Researcher: The target is nascent polypeptide-associated complex protein: MRKLSPRQLRRMQARMLGNLGLDLKELGTAEEVVIKLQDKELVLKNPSVVEMRIEGESIYQIIGGELEEREAEHRMEEAYEPSQEDIALVAAQAGVGEEEAKNALIEAEGDLAKAILLLKSKKV

The starting minibinder is: SAHARAYRSLKAAFVLQLNDIFDAGIARVERLGLGDEKHVGKLHRFLMRIIMKAKSLIEAFKNKKITEEEFKKAAQALLDHARDGVKNFENIN

The two are predicted to dock like this:
């Protein structure tokens, strides 16, 4: 006769919940989780993370941790420098010199299509 | 589809919360020195009843026998019952 213990019940817990048709993977305590949004970052310190895979999709549950919100750090301003490859591409597509292409790329914040459009709208 | 995505999301949230409740219930038994076969057996039977109800509820939602709102309501009720039961399983037949 098998004796039921807390340790045995914990092993049965995994099987009981697995019978509900979910693949749960406890990733443990993360040092931090960063969610980078358009205009801000959410930082959670020491949260617990569980990964659930279902029908080809991964779902992450993030529990606890100390939440901190900060401004997005990926946005560049005056430090943006277009690459020579982008400058050459815009210049060729818009039919302008590389100086004009560089300036348009800086104004468009690196968006090639926007830079080309800006230059073509100036030519009328 | 919208149903398939809702099904996966709500099922995941439901099962993760059940896992937390079960883990807490077993930890409580260990902490309080209730790790003998009789107490563990009562808790096990209670948890099995929760699993059977959870499975039925999940299947009903999967097969569109109940609406998303009906599933959310019933799932929350079962979670509340499970939370209460892991604290009071000694008084459950």
């Amino acid at each position: 006769m098998r004796k039921l213990s807390p340790r045995q019940l914990r092993r049965m817990q995994a099987r009981m919940l697995g019978n509900l048709g979910l693949d749960l993977k406890e990733l443990g305590t993360a040092e931090e989780v960063v969610i980078k949004l358009q205009d801000k970052e959410l930082v959670l310190k020491n949260p617990s993370v569980v990964e659930m895979r279902i029908e080809g999709e991964s779902i992450y549950q993030i529990i606890g941790g100390e939440l901190e919100e900060r401004e997005a750090e990926h946005r560049m301003e005056e430090a943006y420098e277009p690459s020579q490859e982008d400058i050459a591409l815009v210049a060729a597509q818009a039919g302008v010199g590389e100086e004009e292409a560089k300036n348009a790329l800086i104004e468009a914040e690196g968006d090639l299509a926007k830079a080309i459009l800006l230059l073509k709208s100036k030519k009328v | 589809s919208a149903h398939a995505r809702a099904y996966r999301s709500l099922k995941a949230a439901f099962v993760l919360q059940l896992n937390d409740i079960f883990d807490a219930g077993i930890a409580r038994v260990e902490r309080l020195g209730l790790g003998d076969e009789k107490h563990v057996g009562k808790l096990h039977r209670f948890l099995m009843r929760i699993i059977m109800k959870a499975k039925s509820l999940i299947e009903a939602f999967k097969n569109k026998k109940i609406t998303e709102e009906e599933f959310k309501k019933a799932a929350q009720a079962l979670l509340d019952h499970a939370r209460d039961g892991v604290k009071n399983f000694e008084n459950i037949n």

Where do they meet?

Modeller: Binder helices 1 and 2 cover a helical stretch of the target, where hydrophobic L9, M12, M16, L17 and L20 surround polar Q13. Helix 1 also reaches the target's strands, around M52 and E57. All structures and binding effects here are computed predictions, not measurements. Each mutant is compared with the baseline, the best design so far.

Researcher: Is S9W/H44Y an upgrade?

Modeller: No, more of a predicted sidegrade. Binder position 9 has no stable target contact with either side chain. Y44 keeps histidine's contacts with target L4, L9 and M12 and adds M16, without evident benefit.

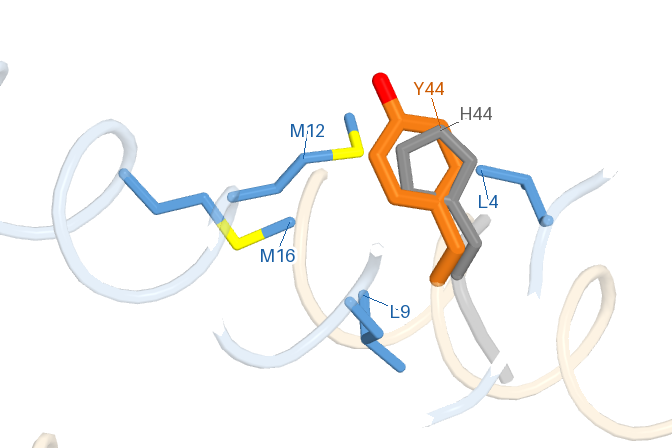
H44Y beside target L4, L9, M12 and M16, with the old side chain gray, the new one orange and target residues blue. Dashes in these pictures mark polar contacts in a single prediction; the text counts only contacts that most of the models share.

Researcher: Does G35F make a better or a worse binder?

Modeller: Neither; predicted binding stays comparable. The loop glycine only grazes target P6, whereas phenylalanine lies against K3, P6 and L9. Contacts lost elsewhere may offset that gain.

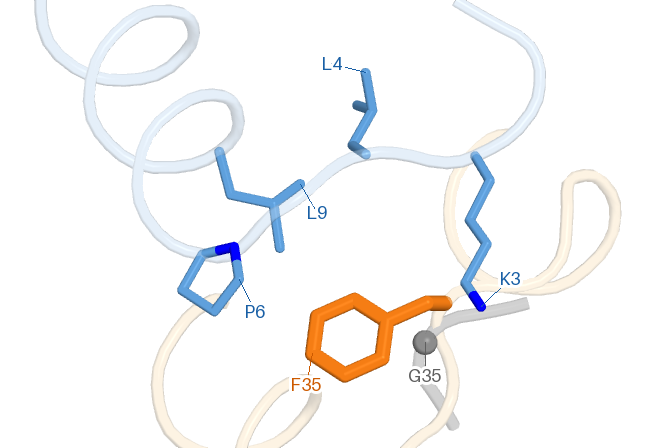
G35F near target K3, L4, P6 and L9, with the old binder overlaid on the new pose.

Researcher: Will the target be bound less tightly after F22L/K55Y?

Modeller: Yes, less tightly, by prediction. In the baseline, F22 meets target Q13 and K55 meets target L20. The mutant cannot be placed reliably, so contacts cannot explain the loss or single out either replacement.

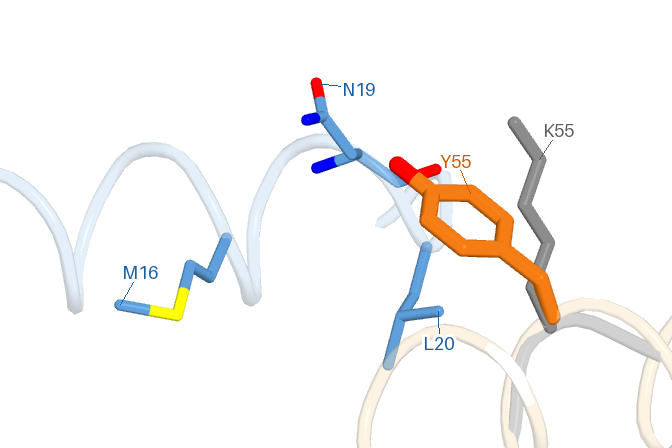
K55Y overlaid on the earlier pose, near target M16, N19 and L20.

Researcher: Is R8K/D23S neutral for binding?

Modeller: No, it is predicted to be highly beneficial, and becomes the baseline. Binder position 8 gives up a salt bridge with target E57 and rests against E55. Position 23 trades a salt bridge with target R10 for a hydrogen bond to Q13, while binder A12 and V15 gain target I54. Helix 1 seems to settle differently, though this pair alone cannot show which replacement matters.

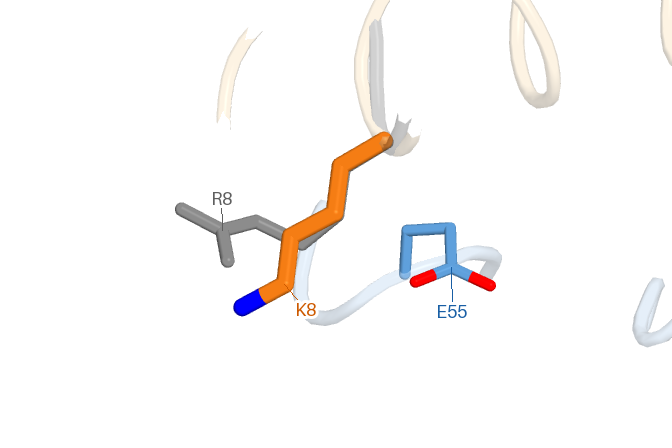
R8K near target E55, with the old binder overlaid on the new pose.

Researcher: Is V40M/H44Y an upgrade?

Modeller: No, a computed sidegrade. Methionine keeps valine's contacts with target L4, S5 and P6 but loses L9. Tyrosine touches the same residues as histidine, so the added bulk finds no new partner.

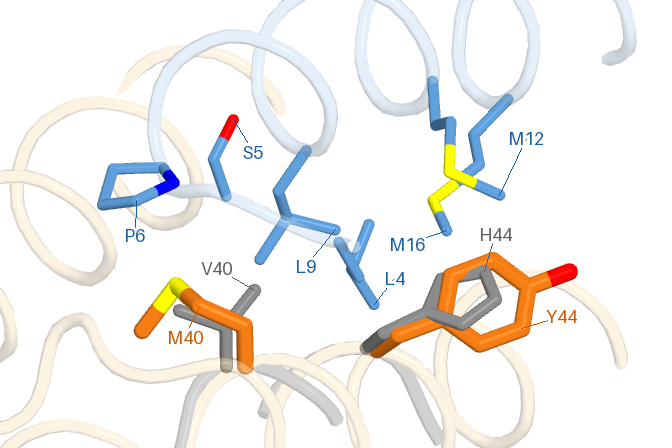
V40M/H44Y beside target L4, S5, P6, L9, M12 and M16.

Researcher: Is the binder better or worse with E37Y?

Modeller: Neither, in the predictions. Tyrosine exchanges glutamate's contact with target K3 for R2 and L4, and binder G35 gains a backbone hydrogen bond with target L4. Other contacts disappear, perhaps balancing these.

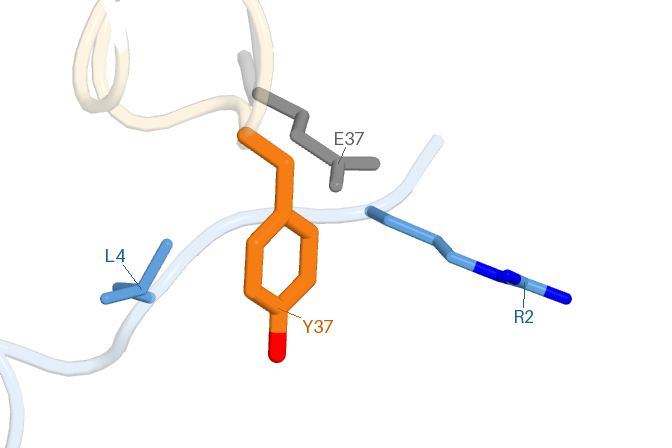
E37Y near target R2 and L4, with the old binder overlaid on the new pose.

Researcher: Does I51V loosen binding?

Modeller: No, modelled binding is about equally tight. Valine is one carbon smaller but still reaches target M16 and L20, apparently enough for this hydrophobic patch.

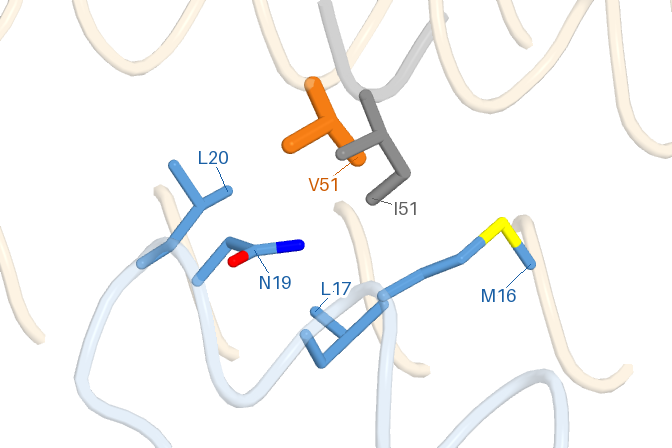
I51V beside target M16, L17, N19 and L20.

Researcher: Is K11R/S23E a neutral change?

Modeller: No, it is predicted to be severely detrimental. Arginine preserves lysine's salt bridge with target E55, but glutamate loses serine's hydrogen bond to target Q13. Binder A12 and V15 also lose target I54. A long, charged side chain may fit poorly at 23, although the replacements are not separated.

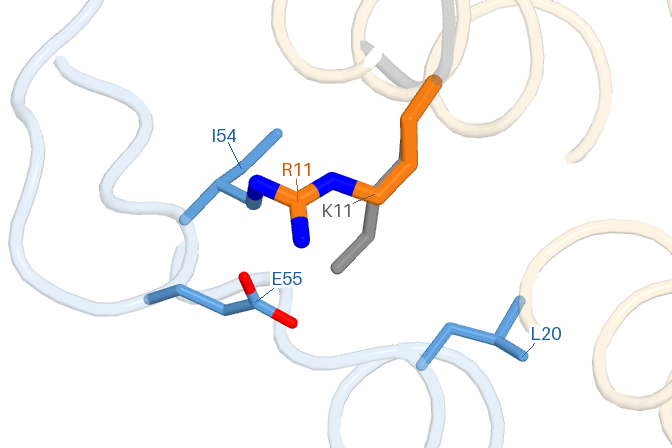
K11R near target L20, I54 and E55, with the old binder overlaid on the new pose.

Researcher: Is K11Y an upgrade?

Modeller: No, a predicted downgrade. Tyrosine touches target I54 and hydrogen-bonds to the backbone of L20, but forfeits the E55 salt bridge. As in the mutant containing arginine, binder A12 and V15 lose I54, suggesting that a bulky residue at 11 competes with its neighbours for that side chain.

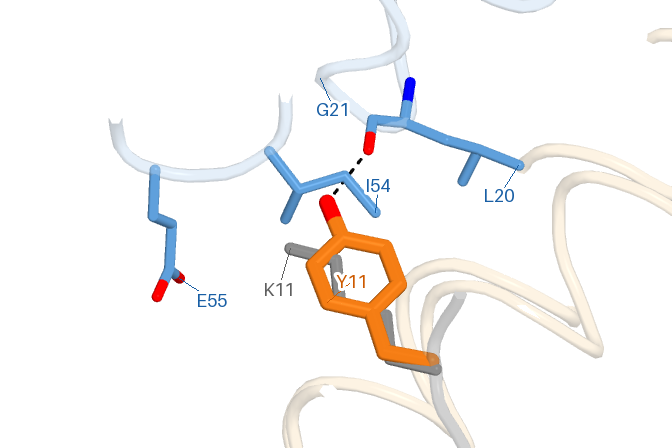
K11Y near target L20, G21, I54 and E55, with the old binder overlaid on the new pose.

Researcher: Does reverting with K8R make a better or a worse binder?

Modeller: Neither; it is predicted to be comparable, and K8 stays. Both side chains rest against target E55. This points to D23S as the source of the earlier large gain, plausibly because a small hydroxyl suits target Q13.

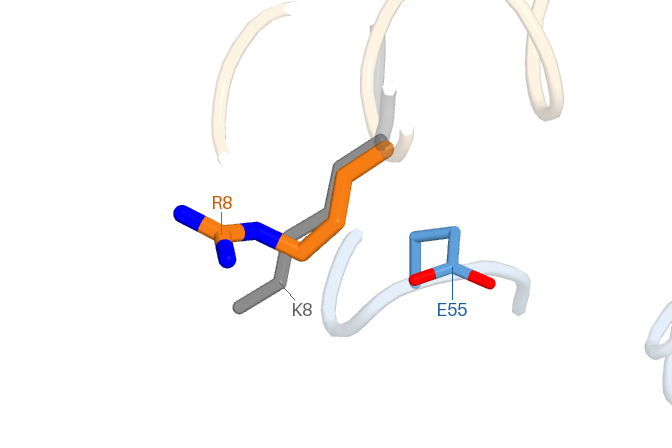
K8R beside target E55.

Researcher: Will the target be held less tightly after F22V/D84R?

Modeller: No, more tightly by prediction, making this the baseline. Valine retains phenylalanine's contacts with target Q13, M16 and L17, while position 84, on helix 3, has no lasting contact either way. Binder I26 gains target M12, and G35 forms a backbone hydrogen bond with target L4. Less bulk at 22 might ease the fit, but neither replacement can take sole credit.

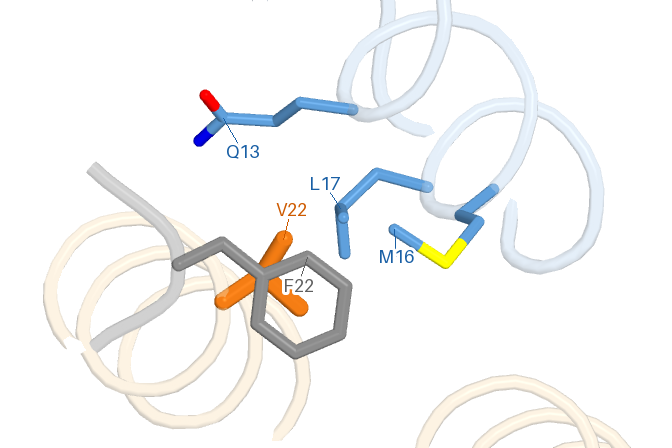
F22V beside target Q13, M16 and L17.

Researcher: Is E37Q neutral?

Modeller: No, it is computed to be detrimental. Both residues touch target L4, so that contact does not explain it. Losing negative charge near target R2 and K3 might matter, yet uncharged tyrosine is tolerated in the earlier baseline, leaving the cause uncertain.

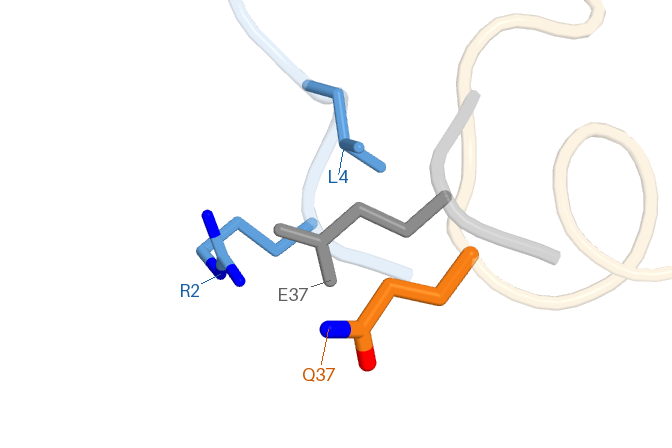
E37Q beside target R2 and L4.

Researcher: Is A12I an upgrade?

Modeller: Yes, a predicted upgrade, and it is carried forward. Alanine scarcely reaches target I54, whereas isoleucine lies against I54, E55 and E57. Binder K8 also gains a salt bridge with E57. The larger, branched hydrophobic side chain probably fills space that alanine leaves empty.

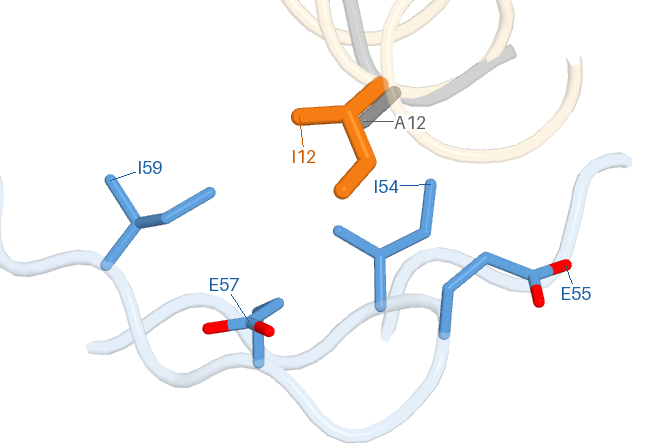
A12I beside target I54, E55, E57 and I59.

Researcher: On this baseline, is I51V better or worse?

Modeller: Neither; expected binding again stays comparable. Both side chains contact target M16 and L20, and I51 remains.

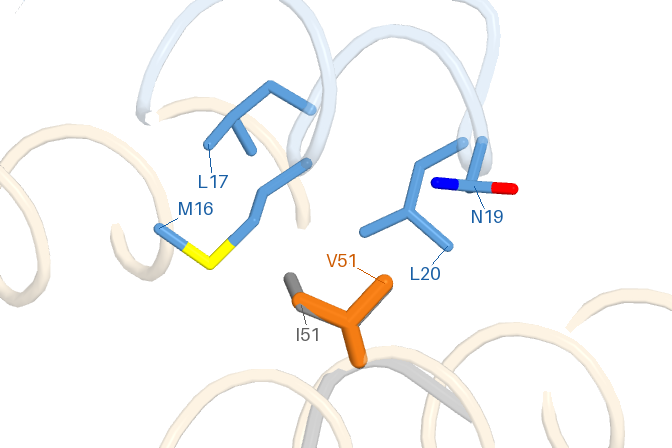
I51V near target M16, L17, N19 and L20.

Researcher: Does V22A weaken binding?

Modeller: No, it is predicted to be about as tight. Alanine keeps target Q13 but loses M16 and L17, suggesting that those contacts contribute little from this position. V22 stays.

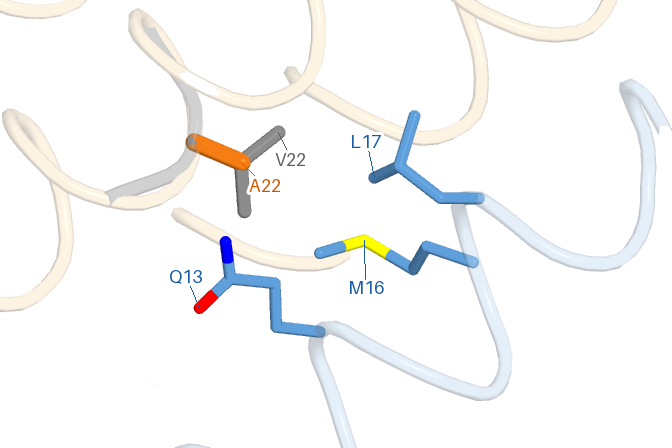
V22A beside target Q13, M16 and L17.

Researcher: Is V15I/H44V neutral for binding?

Modeller: No, the modelled effect is detrimental. Position 15 still meets target L20, L22 and I54, and position 44 still meets M12 and M16. Only binder I26's contact with target M12 disappears, so the contacts explain little, and either replacement could be responsible.

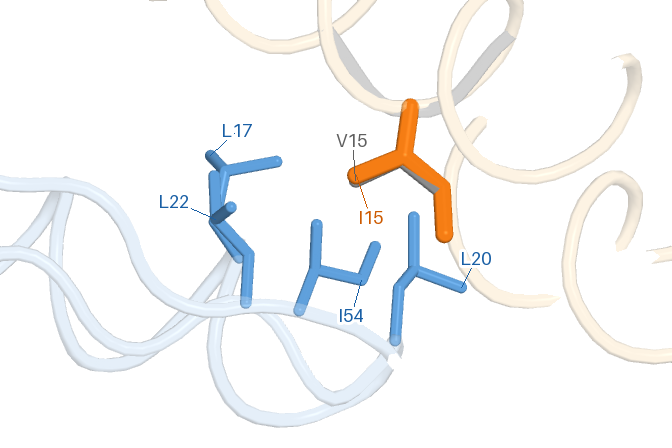
V15I beside target L17, L20, L22 and I54.

Researcher: Is Q76K an upgrade?

Modeller: No, a predicted sidegrade. Neither glutamine nor lysine at this helix 3 position engages the target consistently, which probably explains the indifference.

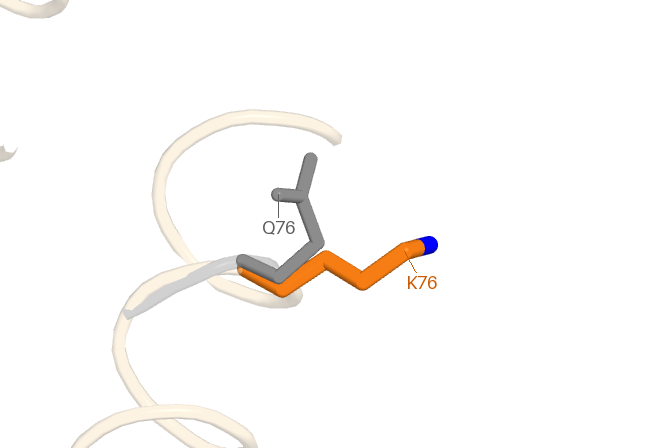
Q76K, with no target residue close enough to draw.

Researcher: Does E30L/I51Y give a better or a worse binder?

Modeller: A worse binder, by prediction. Position 30 shifts from target L9 to P6. Tyrosine keeps target M16 and L20 and adds a hydrogen bond to target N19, but binder N19, V22 and I26 lose contacts. The large ring may disturb the seating of helix 1, though E30L could also contribute.

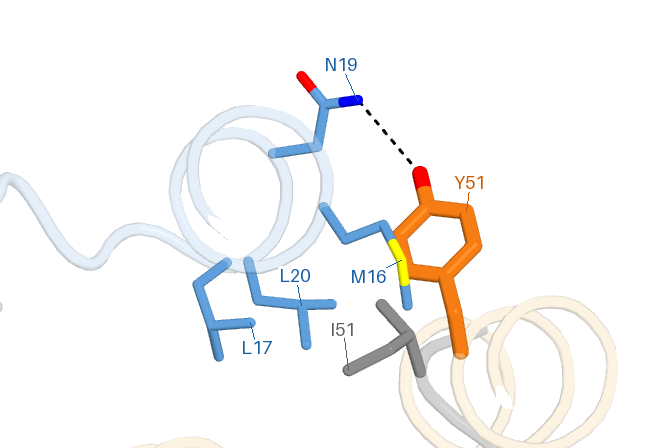
I51Y beside target M16, L17, N19 and L20.

Researcher: Which design ranks best overall?

Modeller: The one carrying R8K/A12I/F22V/D23S/D84R, with a confidently modelled interface and far better predicted binding than the start: SAHARAYKSLKIAFVLQLNDIVSAGIARVERLGLGDEKHVGKLHRFLMRIIMKAKSLIEAFKNKKITEEEFKKAAQALLDHARRGVKNFENIN

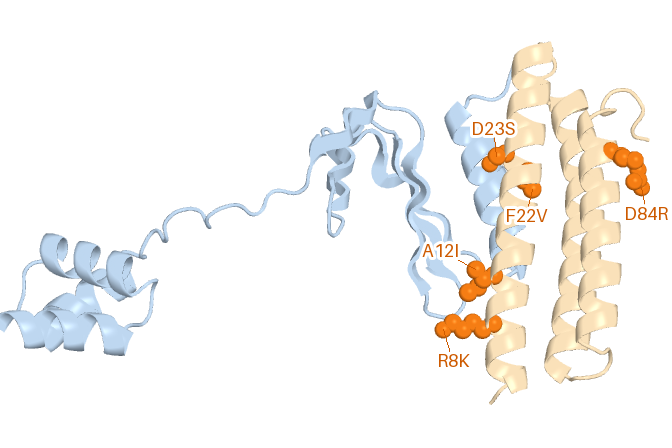
The final complex, with the target pale blue, the binder pale orange and side chains that differ from the start as orange spheres.

Researcher: What does this target want from a binder?

Modeller: The predictions favor hydrophobic coverage around a polar centre. At that centre, binder N19 and a small serine at 23 hydrogen-bond to target Q13. Isoleucine at 12 and valine at 15 cover target I54, flanked by basic residues at 8 and 11 facing E57 and E55. Position 8 accepts lysine or arginine, while 11 fares best as lysine.

Along the target's helix, binder I26, V40, H44, L47, M48 and I51 cover L9, M12, M16 and L20. Valine or alanine suffices at 22, and isoleucine or valine at 51. Near the target's N-terminus, binder G35 bonds to the backbone of L4, and E37 pairs with R2.

The predictions argue against aspartate at 23, tyrosine at 11 and glutamine at 37. They also disfavor K11R/S23E, F22L/K55Y, V15I/H44V and E30L/I51Y, though only as pairs. Extra contacts alone do not ensure better predicted binding.